A cysteine at the end of a strand, beside an asparagine in a short turn, marks this site on OrfD from Brachyspira hyodysenteriae. The binder is an antibody Fv, numbered sequentially along each chain. All structures here are computed, and each verdict rests on a predicted score for the interface, with no affinity measured.

Target: MYLPIAEKKKQQLIAKYNIEKEIIALENVILNKPSIIETDQFYTINGHKFPIYKRSSSAIFSSNICLKDQLILFFIRCNDKVLFTDIKFEE

Starting design: VH: QVQLVQSGSEVKKPGASVKVSCKASGYTFDDSIYSWVRQAPGQGLEWMGWILPFFDEPKYGNNLQGRVTVTTDTSTATAYMEVRSLTSDDTAVYYCARDDIDDEVEDDIVWGQGTLVTVSS VL: DVVMTQSPLSLPVTLGQPASISCRSSQSLEESDGETDLNWFQQRPGQSPRRLIYKASERASGVPDRFSGSGSGTTFTLKISRVEAEDVGIYYCMQSFQEHSTFGQGTKVEIK

A model of the two together, with the target as the first chain:
């Protein structure tokens, strides 16, 4: 699941760069094997602070995807759930 | 159009429980924050607890000493609040409120119409 | 719990004149990123509450620009530049800094 503003950014990046397949691949890496990098940032919900994590496309082990670290997903976790808070794509 | 419709007023005896429903329409249920606030007659607002349905982990204030349970049912887009071991001090109008989890998007909080719960012997 | 203290508790006002309501918190409401977790709510007679201000100074959608919020740390102010008849009601500050939000006692605004 994405925050509404992150979902809008995702759709804009798909439309501009045609990278939906790459985004899905990175989502699957995060959801299945979260070898993750904790940032120094927090996302706060009603006073509860969730550490923000990130992963870049360099985590994808697929011969069909050559984005290096251009694609980055940011997310928070609770229990077994992941909520994507931001998405970036470096040209 | 975002709307919250609460269940009707209730009269309870001391020691009973009450469960108030808050049905949401017009938006995605899982990515919204649902809070419960009560107001005793002639008194101010008192925050009770909140939940994010996607994480399914409620948070509560200390003021109700573990007597409150907040839950959700995603299949019906309904939030619930239950108060156990009622006393006359629990007589109040109970409100549900919905807020967006995205701090960067400014949205209005949507409030339910309120549910009067009267506790009398 | 963070205690929120409002002053005054009763505020009779004259139409067209300014009004000011103070709120003080028992601890700082400032996050490490500089955001301030202070909200102002209005409750008109017989109605559900309505958010006027969030982040201490940001007006909520649809709130007239005669309402403004200011302050930081532990001291906050809600101002109405020109009071109108529909501004009658009770005004609450609320901290959302802790996961257990708390309200001030309320300030009843009424026309003289």
């Amino acid at each position: 699941m994405y925050l509404p503003i992150a979902e809008k950014k995702k759709q804009q990046l798909i439309a501009k760069y045609n990278i939906e397949k790459e985004i899905i691949a990175l989502e699957n890496v995060i959801l299945n094997k979260p070898s993750i990098i904790e940032t120094d940032q927090f996302y706060t919900i009603n006073g509860h602070k969730f550490p923000i994590y990130k992963r870049s496309s360099s985590a994808i082990f697929s011969s069909n995807i050559c984005l290096k670290d251009q694609l980055i997903l940011f997310f928070i976790r609770c229990n077994d759930k992941v909520l994507f808070t931001d998405i970036k794509f470096e040209e | 159009q975002v709307q919250l419709v609460q269940s009707g007023s209730e009269v309870k005896k001391p020691g009973a429980s009450v469960k108030v429903s808050c049905k949401a329409s017009g938006y995605t249920f899982d990515d919204s924050i649902y809070s419960w606030v009560r107001q005793a007659p002639g008194q101010g607002l008192e925050w009770m607890g909140w939940i994010l349905p996607f994480f399914d982990e409620p948070k509560y204030g200390n003021n109700l000493q573990g007597r409150v349970t907040v839950t959700t049912d995603t299949s019906t887009a309904t939030a619930y609040m239950e108060v156990r071991s009622l006393t006359s001090d629990d007589t109040a109008v109970y409100y549900c409120a919905r807020d967006d989890i995205d701090d960067e998007v400014e949205d209005d909080i949507v409030w339910g119409q309120g549910t009067l719960v009267t506790v009398s012997s | 719990d963070v205690v929120m203290t409002q002053s005054p508790l009763s505020l009779p006002v004259t139409l067209g004149q300014p009004a000011s309501i103070s709120c003080r918190s028992s601890q700082s409401l400032e996050e490490s990123d500089g955001e301030t977790d202070l909200n102002w709510f209005q409750q008109r007679p017989g109605q559900s509450p309505r958010r006027l201000i969030y982040k201490a100074s940001e007006r909520a959608s649809g709130v007239p620009d005669r309402f403004s919020g200011s302050g930081s740390g532990t001291t906050f102010t809600l101002k109405i530049s020109r009071v109108e008849a529909e501004d009658v009601g009770i005004y609450y500050c609320m901290q959302s800094f802790q996961e257990h939000s708390t309200f001030g006692q309320g300030t009843k605004v009424e026309i003289k």

Problem. The starting design, our first lead, has no reliable pose, so its contacts are unknown. What does heavy-chain Phe54Ser/Asp100Leu do in round 1?

Solution. The predicted effect is negative. The variant also lacks a dependable pose, leaving no contacts to explain why.

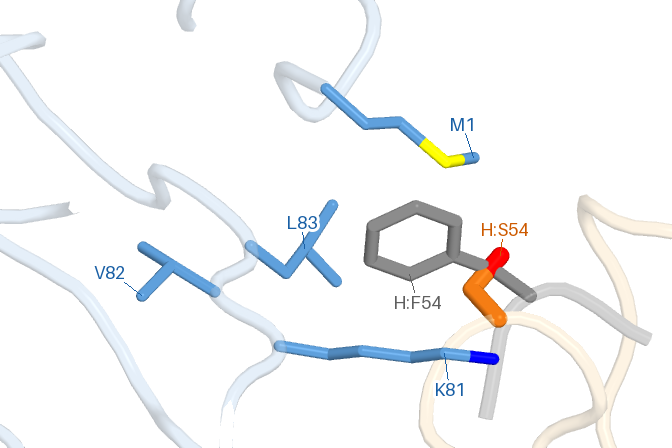
Heavy-chain Phe54Ser is shown with target Met1, Lys81, Val82 and Leu83, the old side chain gray, the new orange and the target's residues blue. Only one of the repeated predictions is pictured each time, with dashes for its possible hydrogen bonds; the description keeps to bonds found in a majority of the models.

Problem. Round 2 tries heavy-chain Asp30Ser on the same start. Does removing this charge matter?

Solution. The score is essentially unchanged, and Asp30 stays. Ser30 makes no consistent contact with the target.

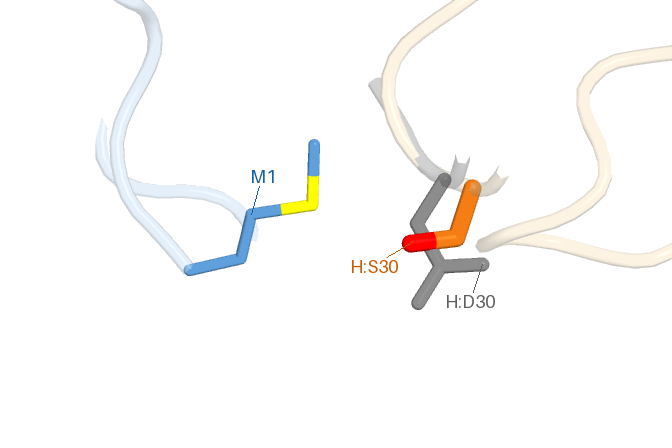
Heavy-chain Asp30Ser is shown with target Met1.

Problem. Round 3, again without known contacts, makes heavy-chain Asp31His/Phe54Tyr. What do a new ring and a hydroxyl bring?

Solution. A predicted gain makes this the current lead. Both residues pack against target Met1, while Tyr54 also lies against target Lys81 and Val82 and hydrogen-bonds to the Val82 backbone. That bond, impossible for a phenylalanine side chain, may help fix the pose, though either substitution could be responsible.

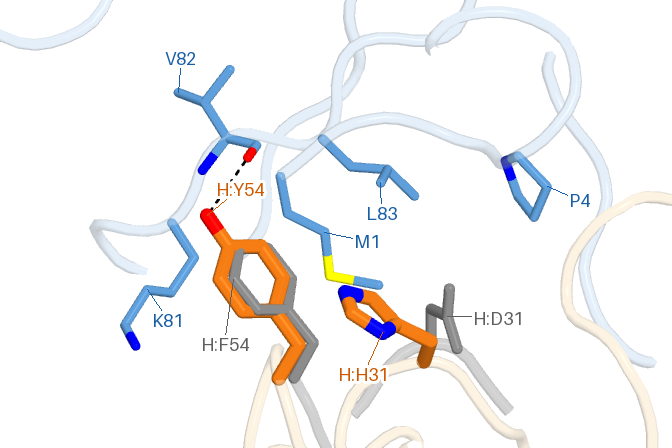
Heavy-chain Asp31His/Phe54Tyr is shown with target Met1, Pro4 and Lys81 to Leu83.

Problem. Heavy-chain Glu57 rests against target Cys78. How does Glu57Phe fare in round 4?

Solution. It is computed to be favorable and is carried forward. Phe57 packs on target His48, Phe50 and Cys78, a largely nonpolar patch that probably suits a ring better than a carboxylate. Nearby, heavy-chain Trp50 replaces heavy-chain Lys59 against His48.

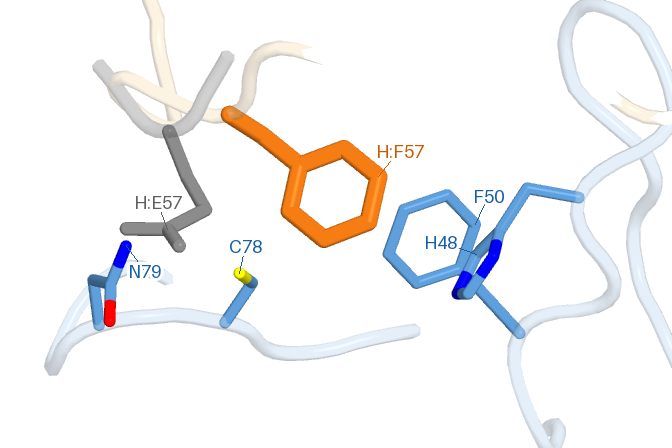
Heavy-chain Glu57Phe is shown with target His48, Phe50, Cys78 and Asn79.

Problem. Round 5 combines heavy-chain Phe55Trp/Asp56Glu with light-chain Phe97Leu. Phe55 nestles among target Phe50, Ile76, Arg77, Cys78, Lys81 and Leu83, its backbone bonded to Asn79. Asp56 grazes target Asn79, and Phe97 grazes target Gly47. What happens?

Solution. The variant is a poorer predicted binder. Trp55 adds hydrogen bonds to the target's Cys78 and Lys81 backbone but loses Arg77, and heavy-chain Tyr54 loses target Leu83. The other two positions remain marginal. The larger ring may crowd its neighbor.

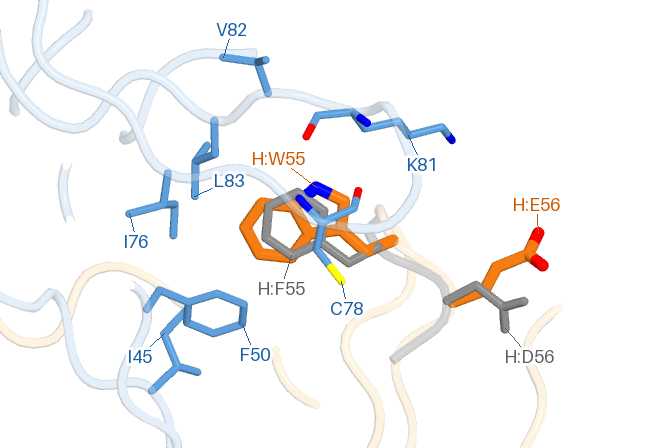
Heavy-chain Phe55Trp/Asp56Glu is shown with target Phe50, Ile76, Cys78, Lys81 and Leu83.

Problem. Round 6 makes heavy-chain Trp50Ala/Asp103Asn and light-chain Glu31Trp. Trp50 covers target Ile45, Asn46 and His48, the Asp103 backbone bonds to target Tyr43, and Glu31 forms a salt bridge with target Lys49. What do you expect?

Solution. The predicted loss is large, and no reliable pose remains. Removing both a broad ring and a charge pair is a plausible cause.

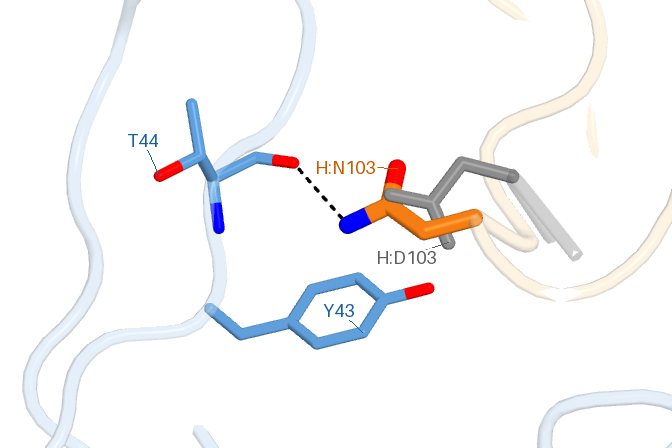
Heavy-chain Asp103Asn is shown with target Tyr43 and Thr44.

Problem. Round 7 tries heavy-chain Tyr54Glu/Phe55Val/Asp100Ser. Tyr54 touches target Met1 and Lys81 to Leu83, with hydrogen bonds to Lys81 and Val82. Phe55 occupies its patch around target Cys78, and Asp100 brushes target Pro4. How does this compare?

Solution. It is far inferior by the score, with no trustworthy pose. Glutamate and valine probably cannot replace the packing of two adjacent rings.

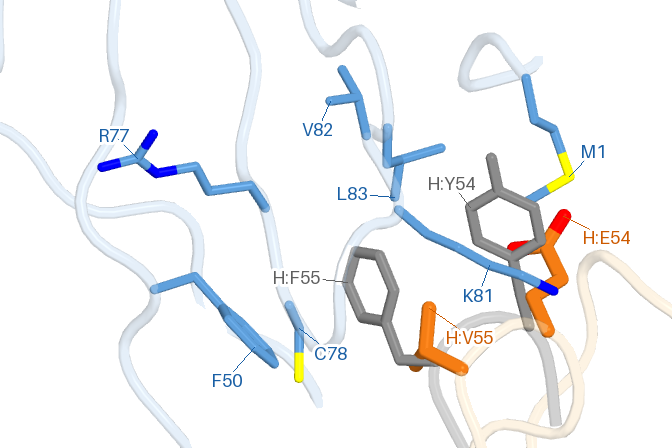
Heavy-chain Tyr54Glu/Phe55Val, laid onto the earlier design's pose, is shown with target Met1, Phe50, Cys78 and Lys81 to Leu83.

Problem. Heavy-chain Leu52 just reaches target Ile45, and Tyr54 bonds to the target's Val82 backbone. What follows from Leu52Asn/Tyr54Phe in round 8?

Solution. The predicted effect is strongly negative, and the pose becomes uncertain. The missing hydroxyl may be responsible, as may a polar asparagine beside target Ile45.

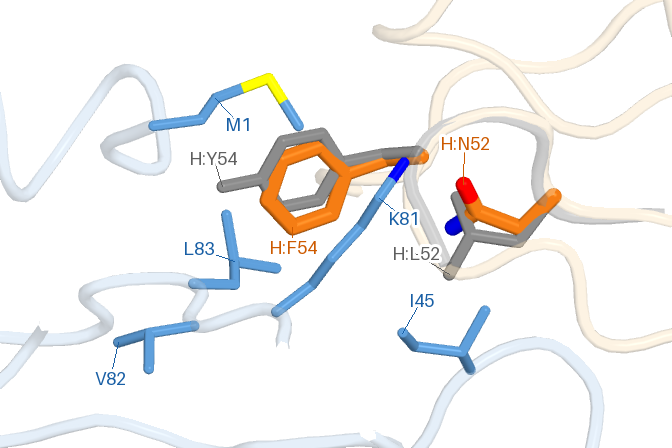
Heavy-chain Leu52Asn/Tyr54Phe is shown with target Met1, Ile45 and Lys81 to Leu83.

Problem. Round 9 makes heavy-chain Ser35Arg/Asp56Ser, where the old residues skim target Asn46 and Asn79 respectively. Does a longer reach at 35 count?

Solution. The prediction hardly moves, so the current lead stands. Arg35 hydrogen-bonds to target Asn46, but heavy-chain Trp50 and Ile101 lose target Ile45, perhaps cancelling any benefit. Ser56 stays peripheral.

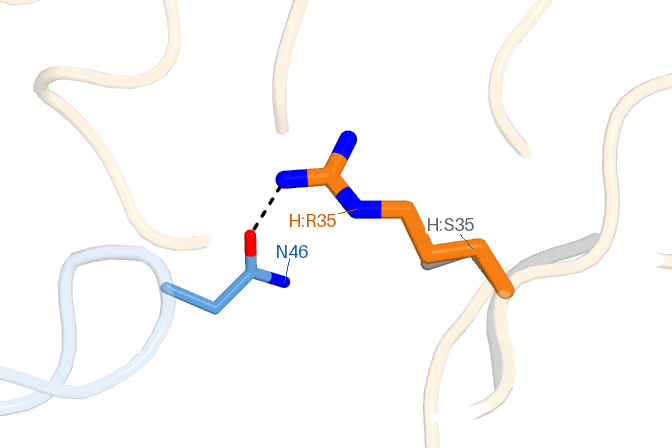
Heavy-chain Ser35Arg is shown with target Asn46.

Problem. Round 10 revisits heavy-chain Leu52, near target Ile45, and Tyr54, against target Met1 and Lys81 to Leu83. What about Leu52Thr/Tyr54Asp?

Solution. This is computed to be very unfavorable, with no dependable pose. A short acid likely cannot cover the tyrosine's surface, though Thr52 may contribute.

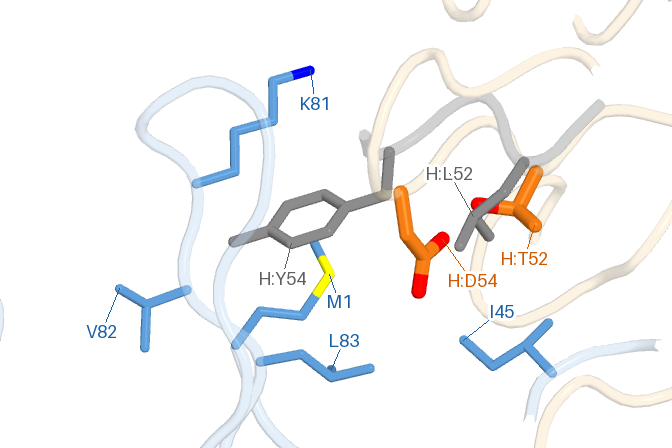
Heavy-chain Leu52Thr/Tyr54Asp is shown with target Met1, Ile45 and Lys81 to Leu83.

Problem. Heavy-chain Phe55 sits against target Ile76 and its neighbors, while Asp102 packs on target Leu3, Pro4 and Ile5 and bonds to the Ile5 backbone. How does round 11's Phe55Tyr/Asp102His fare?

Solution. It is a much poorer predicted binder, without a reliable pose. A hydroxyl may fit badly in the nonpolar surroundings of 55, or histidine may disturb the contacts at 102.

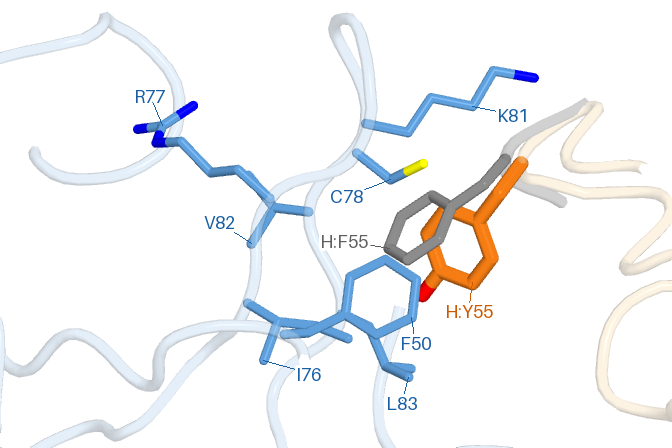
Heavy-chain Phe55Tyr is shown with target Phe50, Ile76 to Cys78 and Lys81 to Leu83.

Problem. Round 12 makes heavy-chain His31Tyr/Tyr54Glu. His31 touches target Met1 and Pro4, and Tyr54 spans target Met1 and Lys81 to Leu83. What does relocating the tyrosine do?

Solution. The result is a predicted loss, though a pose survives. Tyr31 adds packing and a hydrogen bond at target Tyr2, but Glu54 keeps only Met1. The new contacts apparently fail to compensate for those lost along the strand.

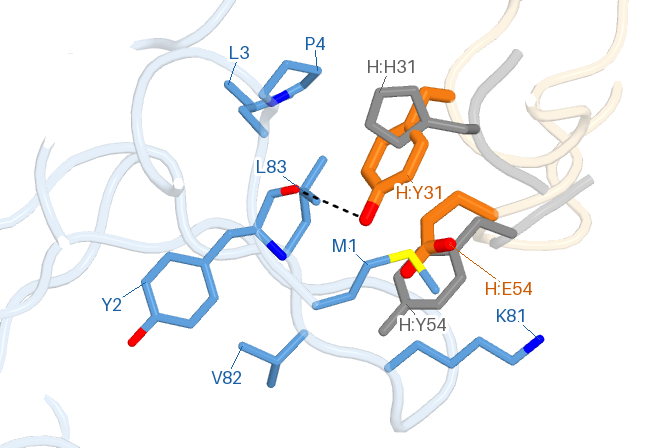
Heavy-chain His31Tyr/Tyr54Glu is shown with target Met1 to Pro4 and Lys81 to Leu83.

Problem. Light-chain Gln98 lightly touches target Asn46 and Gly47. What does Gln98Glu do in round 13?

Solution. The predicted effect is neutral, and Gln98 stays. Glu98 makes the same faint contacts, probably too peripheral for charge to matter.

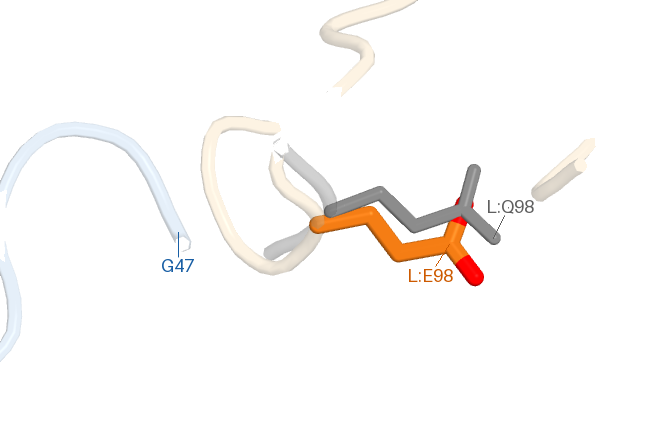
Light-chain Gln98Glu is shown with target Gly47.

Problem. Round 14 tries heavy-chain Tyr54Leu/Phe55Asp/Asp102Tyr. The old residues lie respectively against target Val82, Cys78 and Ile5, among others. What is your guess?

Solution. A large predicted loss follows, and the pose is unresolved. Losing both rings and putting a charge against nonpolar surface probably hurts, although no substitution is isolated.

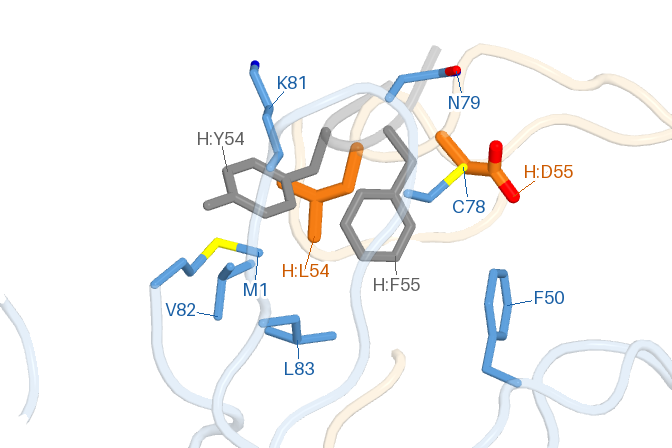
Heavy-chain Tyr54Leu/Phe55Asp, laid onto the earlier design's pose, is shown with target Met1, Phe50, Cys78 and Lys81 to Leu83.

Problem. Round 15 makes heavy-chain Asp102Trp alone, replacing the acid that lies along target Leu3 to Ile5. Does bulk matter here?

Solution. The score is about level, and Asp102 is retained. Trp102 spreads over target Met1 to Pro4 and Leu83 but gives up Ile5 and its hydrogen bond, seemingly an even trade. This tolerance hints that the losses in rounds 11 and 14 arose at the other substituted positions.

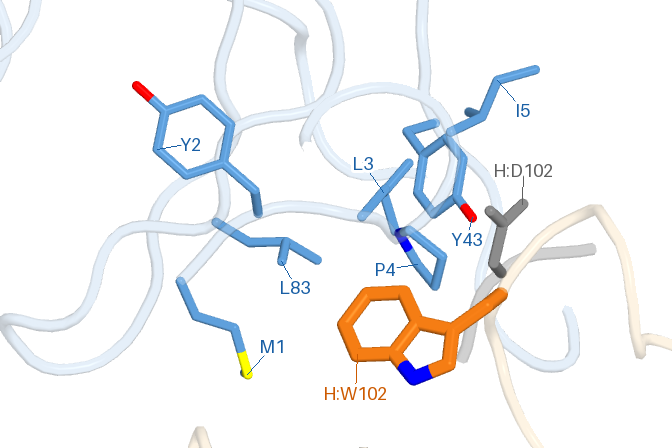
Heavy-chain Asp102Trp is shown with target Met1 to Ile5, Tyr43 and Leu83.

Problem. Round 16 joins heavy-chain Ile33Val/Asp103Gln with light-chain Ser32Asp. Ile33 packs on target Ile45 and Asn46, the Asp103 backbone bonds to target Tyr43, and Ser32 has no stable contact. What results?

Solution. The variant is superior by the score and becomes the current lead. Val33 and Gln103 touch the target only lightly, and Asp32 has no steady partner. Heavy-chain Leu52 gains target Phe50 while Trp50 loses Ile45. These contacts do not clearly explain the gain.

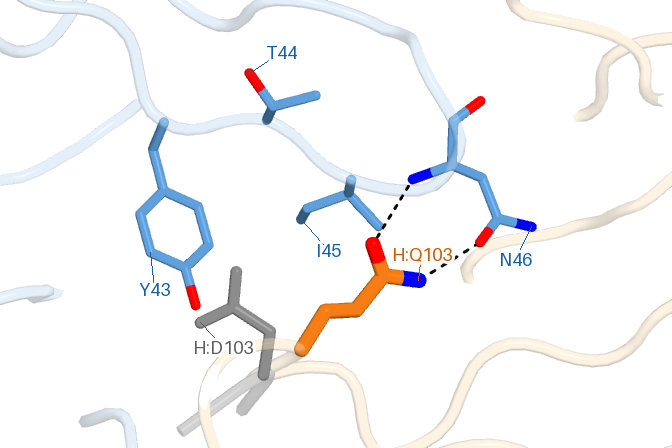
Heavy-chain Asp103Gln is shown with target Tyr43 to Asn46.

Problem. Round 17 pairs heavy-chain Ile101Tyr with light-chain Ser101His. The isoleucine packs on target Ile45 and Leu83, while the serine has no lasting contact. How do two rings fare?

Solution. The predicted effect is positive, and both are kept. Tyr101 retains those partners, adds target Leu3 and bonds through its backbone to target Tyr43. His101 packs on target Asn46 and hydrogen-bonds to its backbone. Either or both may help by filling space, even as heavy-chain Phe55 loses target Phe50.

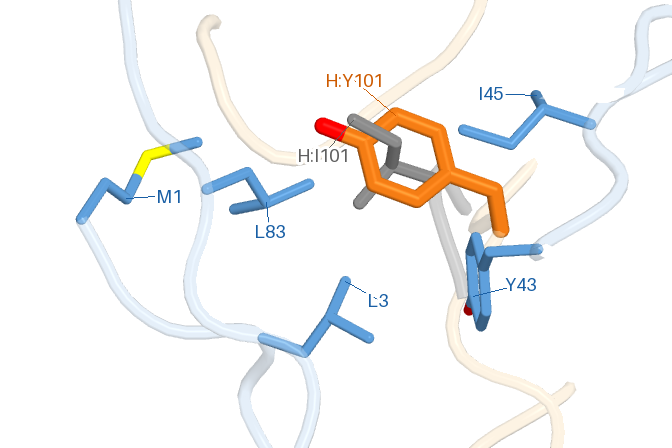
Heavy-chain Ile101Tyr is shown with target Met1, Leu3, Tyr43, Ile45 and Leu83.

This design is the best overall, carrying the substitutions of rounds 3, 4, 16 and 17. It is a far better predicted binder than the start, with moderate confidence in its interface.

Final design: VH: QVQLVQSGSEVKKPGASVKVSCKASGYTFDHSVYSWVRQAPGQGLEWMGWILPYFDFPKYGNNLQGRVTVTTDTSTATAYMEVRSLTSDDTAVYYCARDDYDQEVEDDIVWGQGTLVTVSS VL: DVVMTQSPLSLPVTLGQPASISCRSSQSLEEDDGETDLNWFQQRPGQSPRRLIYKASERASGVPDRFSGSGSGTTFTLKISRVEAEDVGIYYCMQSFQEHHTFGQGTKVEIK

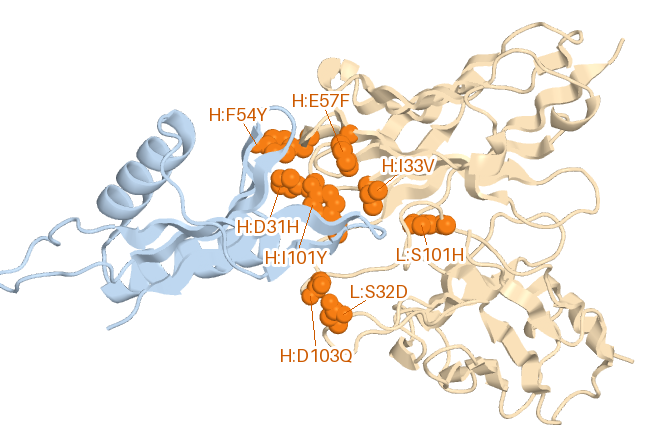
The final complex is shown with the target pale blue, the binder pale orange and side chains that differ from the start as orange spheres.

What does this target want? The predictions favor a cluster of heavy-chain aromatics: tyrosine at 54 to bond with the target's Val82 backbone, phenylalanine at 55 against target Ile76, Cys78 and Leu83, and phenylalanine at 57 against target His48, Phe50 and Cys78. Only the benefit of Phe57 is shown in isolation.

Around that core, the favored design places heavy-chain His31 on target Met1, Trp50 on target Asn46 and His48, and Tyr101 across target Leu3, Ile45 and Leu83. Light-chain His101 meets target Asn46, and light-chain Glu31 pairs with target Lys49. Heavy-chain 102 accepts aspartate or tryptophan.

The predictions argue against small or acidic residues at heavy-chain 54 and 55, larger rings at 55, and polar replacements for Leu52, though all were tested alongside other substitutions. An added hydrogen bond seems to offer little when it costs packing nearby.